The starting design is an 83-residue minibinder that lays a strand and a helix across the sheet of its target, a putative sensory transduction regulator from Actinomycetes (possibly a single domain of it).

Target sequence: MSAEAAARAAVERCLAEAGVDFESPSPGSYLVRLPGRRKLATWTWLVVGAHSVKVEAFFCRRPDENHAAFYRWLLEKNARMYGVRFALDPIGDVYLTGHIAHAAVGDDEVDRVLGAVLEYSDDYFNPALELGFGTAIRKEWAWRTSRGESTRNLEAFRHLAEPAE

Starting design: DDIDDDITLRIKFEKLDDDELKITFSFENDKGMSLTLSTVMDFDEDEISEIFAFQLANLITQALKQFRQFERFNDDFDDDFFY

Backbone model:
């Protein structure tokens, strides 16, 4: 039986039809580039295994601070996610990860899961940075302001630079 | 031989039309594995700054993670490359 081979063919067909940029560095492994507006890049692995297609996308590095609130927030978001969820690797970096059963790899599921990865990665990135890296963001805003440099890339975090209301 | 697991990284910068920079990362190790990936970043942020250097370092780190994941799932048991 070739459920694994059928899944490879289905993934390749879905990626070709979606017109997304991808690289296949070995049989059954696909590195897909999902263009985001907040993150500079969301590279997503699809790896066809014996029982499922694994989906893995790096989200952000281990947070600097606010760990309990940060991890609670990740768990709360997981409850509403389709196809993927936040998880930690052994050193604490945050990924979106999931599995697509071979039987489900059909016409639309790969595209639907990749769309979910892009949406969650793009929508949750700034809130996650605020929770886990707020001190670093405040320091960068103050540093750039003191030197007269642009804060354009930090505009989403302006409320961290202002006095409490 | 574990001490022969060197990685070579080449980075190519290509200025695109108006305020964008294409960055291509090409990784290769001693075992013949290779991976090329690219992205585009906003380059026309008033001036080159420490924020640009920070973003580039972050992109290099992310790109390296992709290559390390590629290396490891060829060596790991089925379906698991987080441990």
């Amino acid at each position: 039986m070739s459920a694994e081979a059928a899944a490879r063919a289905a993934v390749e067909r879905c990626l070709a039809e979606a017109g997304v940029d991808f690289e296949s560095p070995s049989p059954g492994s696909y590195l897909v580039r999902l263009p985001g507006r907040r993150k500079l890049a969301t590279w997503t692995w699809l790896v066809v295994g014996a029982h499922s297609v694994k989906v893995e996308a790096f989200f952000c590095r281990r947070p600097d601070e606010n760990h309990a609130a940060f991890y609670r927030w990740l768990l709360e978001k997981n409850a509403r996610m389709y196809g993927v969820r936040f998880a930690l690797d052994p050193i604490g970096d945050v990924y979106l990860t999931g599995h697509i059963a071979h039987a489900a790899v059909g016409d639309d599921e790969v595209d639907r899961v990749l769309g979910a990865v892009l949406e969650y990665s793009d929508d949750y990135f700034n809130p996650a940075l605020e929770l886990g890296f707020g001190t670093a963001i405040r320091k960068e805003w103050a540093w750039r302001t003191s030197r007269g440099e642009s804060t354009r890339n930090l505009e989403a975090f302006r409320h961290l630079a202002e006095p409490a209301e | 031989d574990d001490i022969d697991d060197d990685i070579t990284l080449r980075i190519k910068f290509e200025k695109l039309d108006d305020d964008e920079l294409k960055i291509t990362f090409s990784f290769e190790n001693d075992k013949g594995m290779s991976l090329t990936l690219s992205t585009v970043m906003d380059f026309d942020e008033d001036e080159i700054s420490e924020i640009f250097a920070f973003q580039l370092a972050n992109l290099i780190t992310q790109a390296l993670k992709q290559f390390r994941q590629f290396e490891r799932f060829n060596d790991d048991f089925d379906d698991d490359f987080f441990y």

The binder's third strand sets Leu35, Leu37, Thr39 and Met41 against a nonpolar patch that includes the target's Leu31, Leu40, Trp43 and Trp45. Alongside it, the binder's helix brings Ala63 to target Trp43 and Gln66, Gln69, Phe70 and Phe73 to target Trp45, while binder Lys65 forms a salt bridge with target Asp93.

All structures and outcomes here are model predictions, untested by experiment. Each variant carries swaps in the binder and is compared with the parent sequence, the best design up to that point.

## Variant 1

Are D46F, in a loop, and F73Y, in the helix, together beneficial, detrimental or neutral?

Result: Detrimental, by prediction. Binder Asp46 makes no lasting contact, whereas Phe73 rests on the target's Ser29, Trp45 and Val47. The variant cannot be placed reliably on the target. An added hydroxyl may fit that largely nonpolar site poorly, or the loop may suffer from an exposed ring. The parent sequence stays.

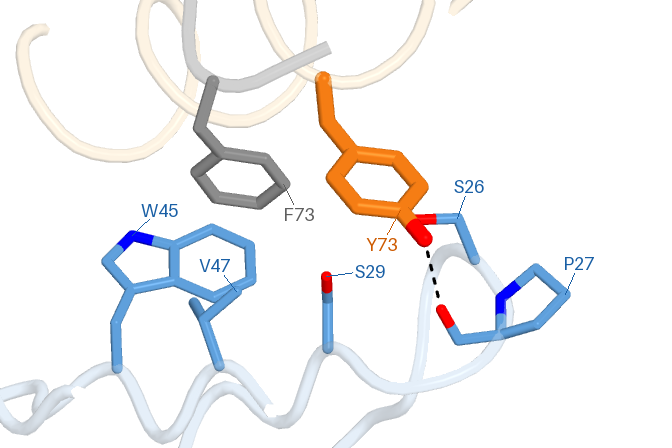
F73Y near target Ser29, Trp45 and Val47, with the old side chain gray, the new one orange and target residues blue. Throughout, dashed lines are the polar contacts of just the one model drawn; the text goes by what most predictions agree on, which may be fewer bonds.

## Variant 2

Does the binder bind better with F70L in the helix and F81K in the tail?

Result: No, predicted binding is worse. Binder Phe70 lies against the target's Pro25, Ser26 and Trp45, while Phe81 only grazes target Lys54. No dependable bound structure emerges. Leucine may cover the proline and tryptophan rings less well, though a lysine near target Lys54 could also hurt. Both swaps are dropped.

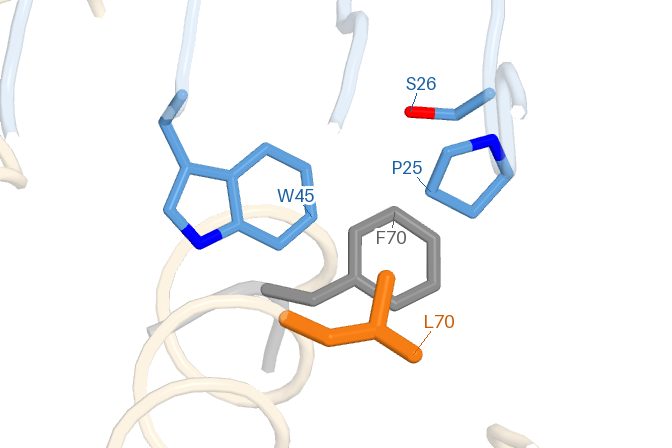
F70L beside target Pro25, Ser26 and Trp45.

## Variant 3

Would S49N, early in the helix, and D78Q, in the tail, likely compromise the binder's hold?

Result: Unlikely; the predicted hold stays about the same. Binder Ser49 just brushes target Arg144, Asn49 finds no regular partner, and position 78 stays free either way. The binder shifts, and its Ser38 backbone gains a hydrogen bond to target Trp43. Neither swap is kept.

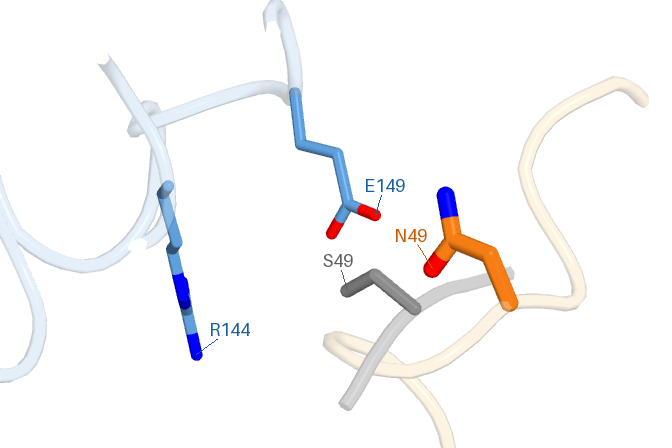
S49N near target Arg144 and Glu149.

## Variant 4

Which label suits T39K, in the third strand, with Q69M, in the helix: beneficial, detrimental or neutral?

Result: Neutral, as modelled. Like the threonine, binder Lys39 touches target Trp43, and it also reaches Ala41 and hydrogen-bonds to the Leu40 backbone. Binder Met69 stays on target Trp45 and trades a hydrogen bond to Glu56 for packing against Glu56 and Tyr95. Binder Leu59 and Gln66 lose touch with target Leu40 and Leu31, respectively, so gains and losses may cancel. The parent sequence stays.

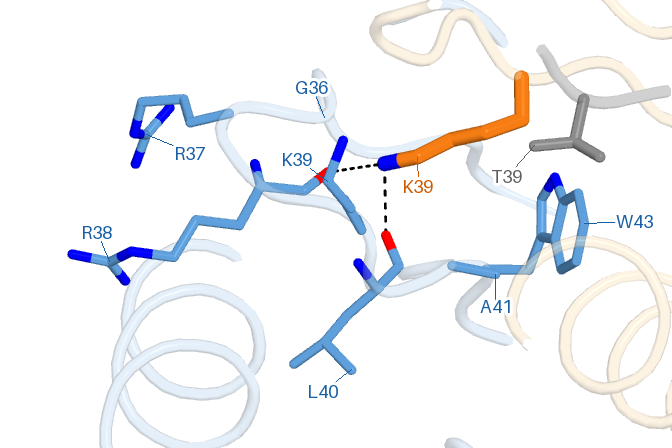
T39K beside target Leu40, Ala41 and Trp43.

## Variant 5

Is binding any better with E47D in a loop and A63P in the helix?

Result: No, it is predicted to be worse. Binder Glu47 has no stable partner here, but Ala63 sits against target Trp43. The model cannot settle on a bound arrangement. Proline lacks the backbone hydrogen a helix needs, making it the likelier culprit, though the pair is not separated. Neither swap survives.

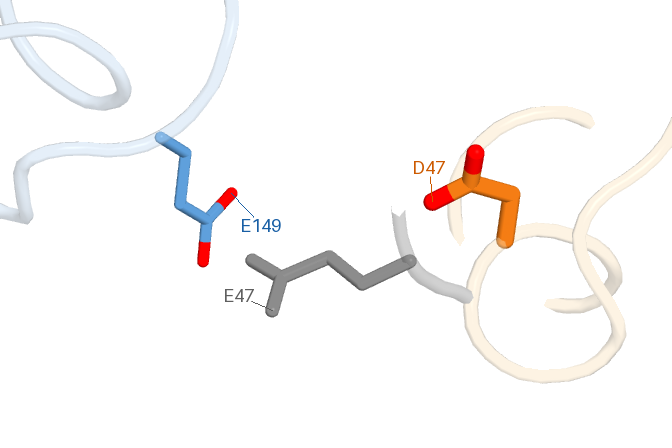
E47D near target Glu149, with the variant overlaid on the parent's pose.

## Variant 6

Would A63W in the helix and D79Y in the tail likely weaken the hold?

Result: Yes, the modelled hold weakens. Binder Trp63 still meets target Trp43, and position 79 remains out of contact. The binder shifts: its Arg72 and Phe73 gain contacts around target Glu56, but its Thr39 leaves target Trp43 and its Leu59 leaves target Leu40. A bulky ring may pry apart surfaces that alanine lets close. The variant is set aside.

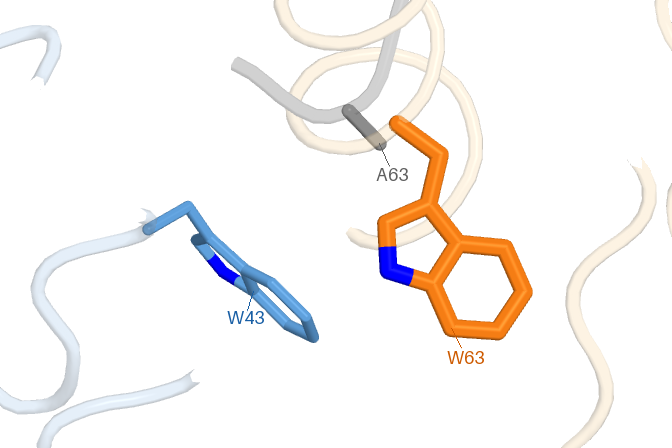
A63W against target Trp43.

## Variant 7

Are the helix swaps Q66M and F73I beneficial, detrimental or neutral?

Result: Beneficial, by prediction. Binder Gln66 touches the target's Leu31, Trp43 and Trp45 and hydrogen-bonds to Trp45. Met66 gives up Leu31 but keeps both tryptophans, bonding to Trp45 through its backbone. Binder Ile73 retains the phenylalanine's partners, target Ser29, Trp45 and Val47.

Binder Gln62 gains a hydrogen bond to the target's Ala41 backbone, while binder Thr39 and Leu59 lose contacts. Flexible, nonpolar methionine plausibly suits the aromatic surface, but either swap could explain the gain. This becomes the parent sequence.

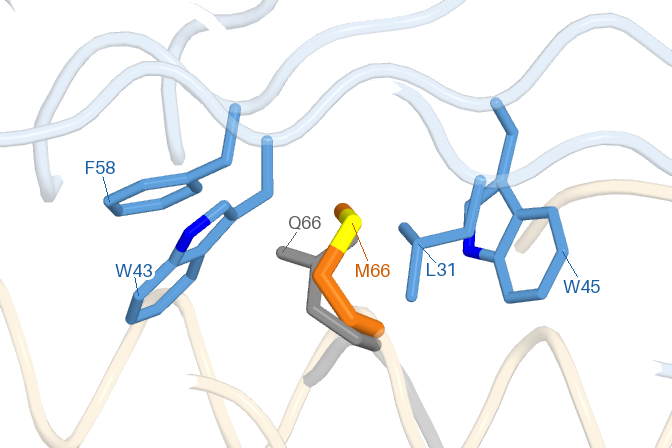
Q66M among target Leu31, Trp43, Trp45 and Phe58.

## Variant 8

Does the binder bind better with S38W in the third strand and T61Y in the helix?

Result: Yes, predicted binding improves. Binder Ser38 only skims target Trp43, whereas Trp38 lies against the target's Asp21 and Arg33 and makes a backbone hydrogen bond to Trp43. Binder Thr61 touches only target Phe58; Tyr61 also reaches the target's Arg61 and Asp93, hydrogen-bonding to the aspartate. Tyrosine seems apt for this mixed site, offering a ring for packing and a hydroxyl for the acid. Both swaps join the parent sequence.

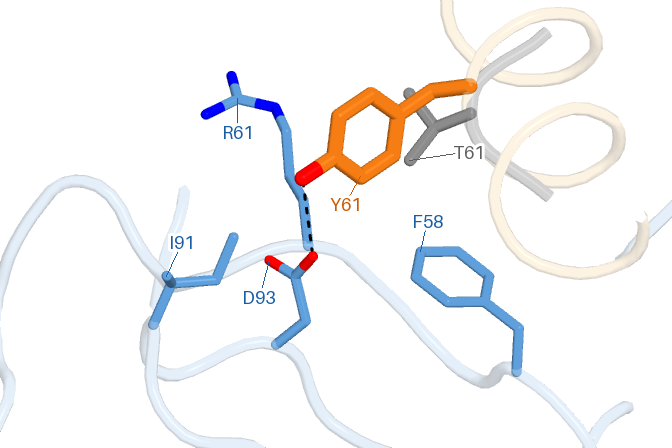
T61Y beside target Phe58, Arg61 and Asp93.

## Variant 9

Would the helix swaps Q55R and A63L likely compromise the hold?

Result: Yes, the predicted hold is far weaker. Binder position 55 makes only glancing contact, with target Asn153 before and also Leu40 after. Binder Leu63 stays on target Trp43, but binder Phe25 loses its contact there, Trp38 its backbone bond, and Leu35 its contact with target Trp45. Despite new packing by binder Ile51 and Met66, the pattern again suggests crowding at 63, though the arginine may contribute. Both swaps are discarded.

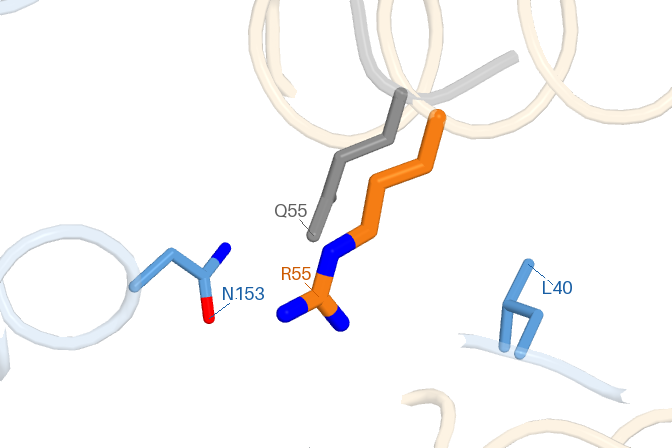
Q55R near target Leu40 and Asn153.

## Variant 10

Is F70K in the helix, with F82M in the tail, beneficial, detrimental or neutral?

Result: Detrimental, as computed. Binder Lys70 keeps the phenylalanine's contacts with target Pro25 and Trp45, but brings a charge to a nonpolar site. Binder Phe82 rests on the target's Glu56, Asp89 and Tyr95, whereas Met82 finds no steady partner. Binder Met66 also stops packing against target Trp45. Losing either ring could matter, and the parent sequence stays.

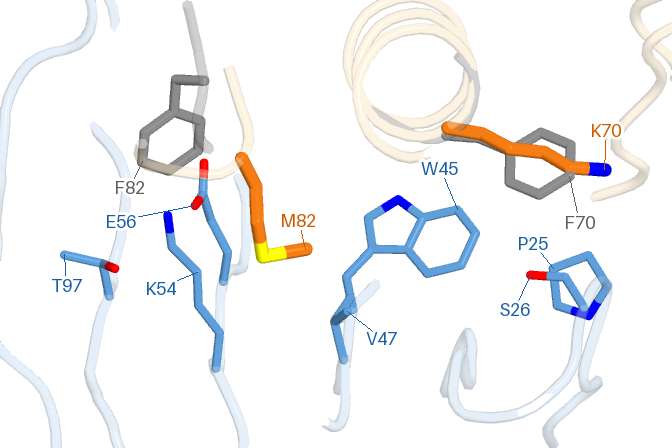
F82M and F70K with target Pro25, Trp45, Lys54 and Glu56.

## Variant 11

Do L37D in the third strand and Y61Q in the helix make for better binding?

Result: No, predicted binding is far worse. Binder Leu37 nestles against target Leu31 and Trp43, and Tyr61 spans the target's Phe58, Arg61 and Asp93. The variant has no trustworthy placement. Burying aspartate among nonpolar groups is probably costly, and glutamine lacks the tyrosine's broad face. Neither is carried forward.

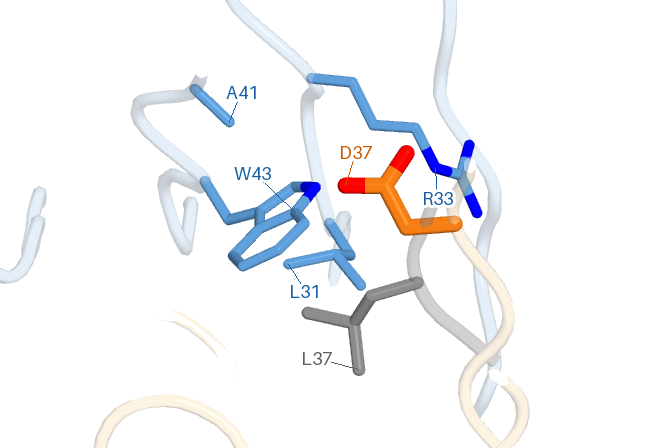
L37D near target Leu31 and Trp43, with the variant overlaid on the parent's pose.

## Variant 12

Would L37V and W38L in the third strand, with Y61H and K65I in the helix, likely loosen the hold?

Result: Yes, and severely, by prediction. The swaps shrink binder Leu37, Trp38 and Tyr61, all in contact with the target. They also remove binder Lys65, which leans on target Phe58 and forms salt bridges with Asp89 and Asp93, something isoleucine cannot do. With no reliable bound structure, blame cannot be divided. The parent sequence stays.

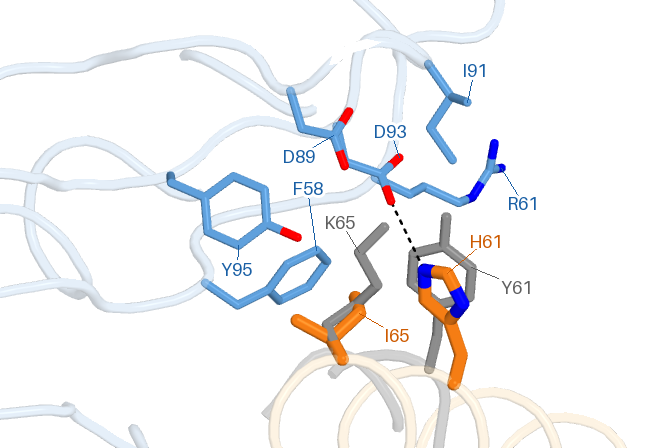
K65I and Y61H near target Phe58, Arg61, Asp89 and Asp93.

## Variant 13

Are W38S in the third strand and I51D in the helix beneficial, detrimental or neutral?

Result: Neutral, in the prediction. Binder Ser38 loses the ring's packing on target Asp21 and Arg33, and its backbone bonds to Arg33 instead of Trp43. Binder Ile51 simply touches target Arg144; Asp51 forms a salt bridge with it, hydrogen-bonds to Ser150 and touches Asn153. Either the changes offset each other or Trp38 matters little. The variant is not adopted.

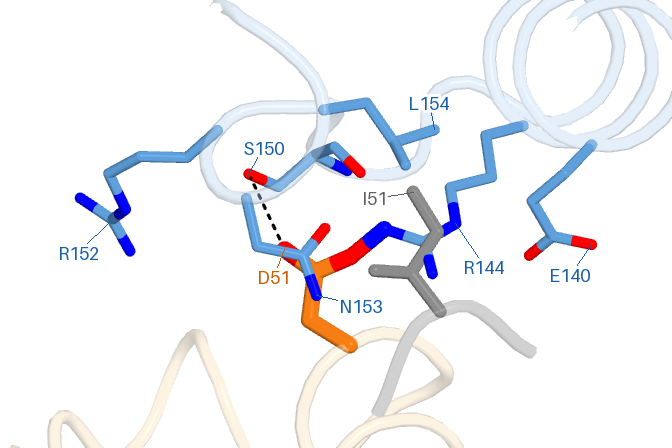
I51D among target Arg144, Ser150 and Asn153.

## Variant 14

Does the binder bind better with W38Y in the third strand and Q62I in the helix?

Result: No, about the same, as modelled. Binder Tyr38 keeps the tryptophan's contacts and adds hydrogen bonds to target Asp21 and, through its backbone, Arg33. Binder Ile62 still touches target Trp43 and Phe58 but cannot make the glutamine's bonds to the backbone of target Ala41 and Trp43. Binder Glu47 also loses a salt bridge with target Arg152. These exchanges may balance, and the parent sequence stays.

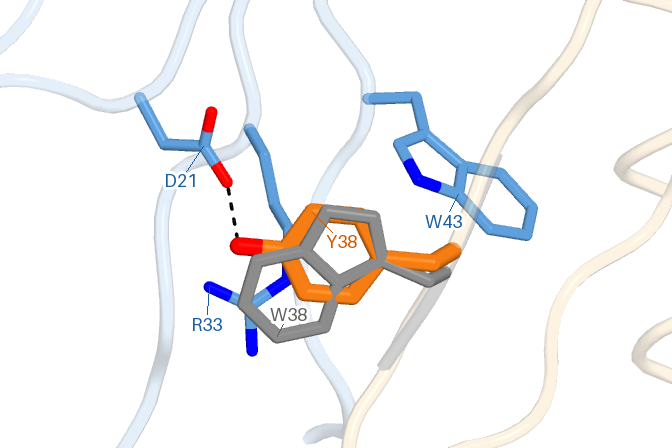
W38Y beside target Asp21, Arg33 and Trp43.

## Variant 15

Would S26H in the second strand, E50G and Q69S in the helix, and Y83S in the tail likely compromise the hold?

Result: Unlikely; the predicted hold tightens. Binder Ser69 hydrogen-bonds to target Glu56, where Gln69 leans on Trp45. Binder position 26 stays out of contact, Gly50 gives up the glutamate's contact with target Trp143, and Ser83 gives up the tyrosine's with target Asp89 and Pro90.

Elsewhere, binder Gln55 meets target Leu40, Phe70 meets target Ser26, and Met66 trades packing on target Trp45 for Ala57. Smaller side chains may let the helix settle differently, but the contacts single out no cause. All four swaps enter the parent sequence.

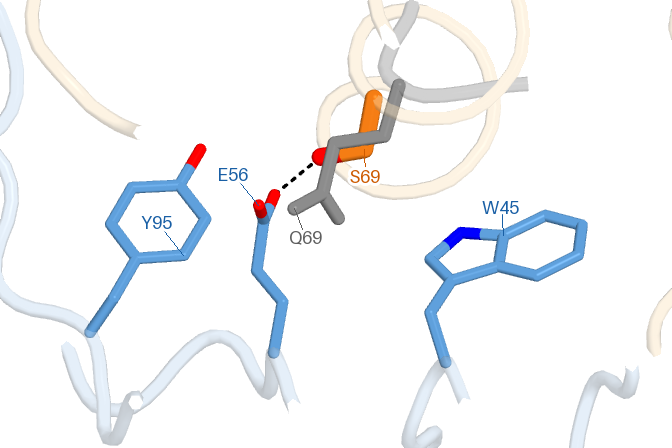
Q69S near target Trp45, Glu56 and Tyr95.

## Variant 16

Which label fits I51N in the helix with F81Y in the tail: beneficial, detrimental or neutral?

Result: Neutral, by prediction. Binder Ile51 touches target Arg144 and Asn153; Asn51 leaves the arginine and hydrogen-bonds to Asn153. Binder Tyr81 keeps the phenylalanine's contact with target Asp89 and adds Pro90. Position 51 seems to accept polar and nonpolar side chains alike. Neither swap is kept.

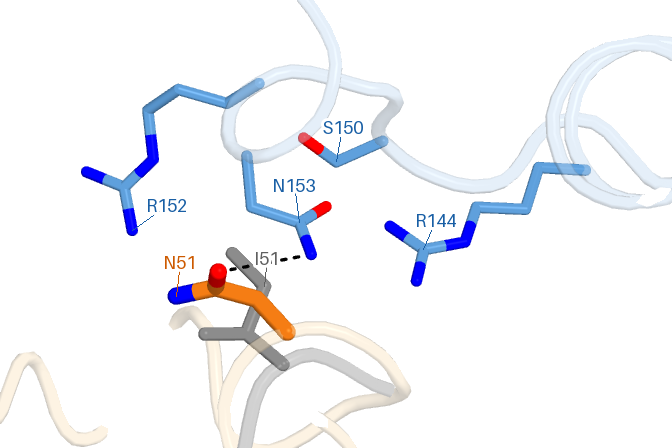
I51N near target Arg144 and Asn153.

## Variant 17

Is binding better with D42P in the third strand and Q55D in the helix?

Result: No, predicted binding is about the same. Binder Asp42 has no regular partner, and Pro42 only brushes target Leu40 and Arg152. Binder Asp55 keeps the glutamine's contact with target Leu40 and adds a hydrogen bond to Asn153. Binder Ile51 and Phe54 also gain packing nearby, and the contacts do not explain why this brings no benefit. The parent sequence stays.

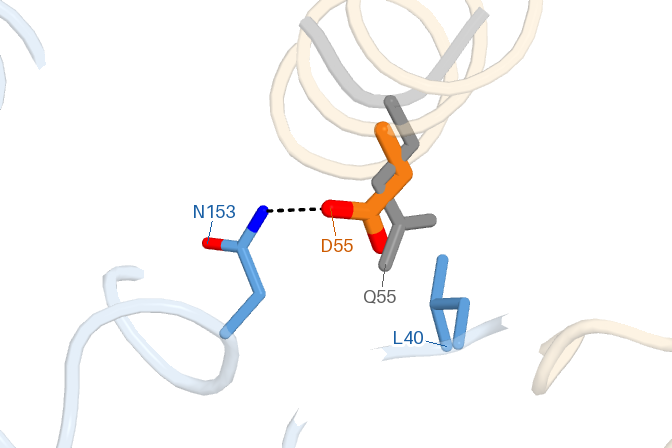
Q55D beside target Leu40 and Asn153.

## What the target wants

Variant 15 is the best design overall and is predicted to bind far better than the start. It carries S26H, S38W, E50G, T61Y, Q66M, Q69S, F73I and Y83S.

Final design: DDIDDDITLRIKFEKLDDDELKITFHFENDKGMSLTLWTVMDFDEDEISGIFAFQLANLIYQALKMFRSFERINDDFDDDFFS

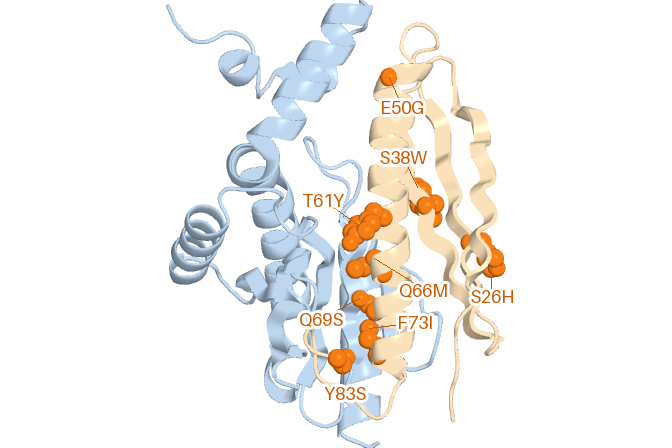
The whole final complex, with the target pale blue, the binder pale orange and side chains that differ from the start as orange spheres.

Because swaps always come in groups, each position's role is an inference. The predictions favor nonpolar cover for the patch around target Trp43 and Trp45, supplied by binder Phe25, Leu35, Leu37, Met66, Phe70 and Ile73, with a small alanine at 63. Beside target Phe58, they favor binder Tyr61 and Lys65, which combine packing with polar bonds to the target's acidic residues. Target Glu56 is met by binder Ser69 and Arg72. Binder positions 38 and 51 appear more tolerant, and extra hydrogen bonds there bring no clear gain.

The predictions argue against bulk or proline at binder position 63, a charged or shorter side chain at 37, and giving up Tyr61, Lys65 or Phe70.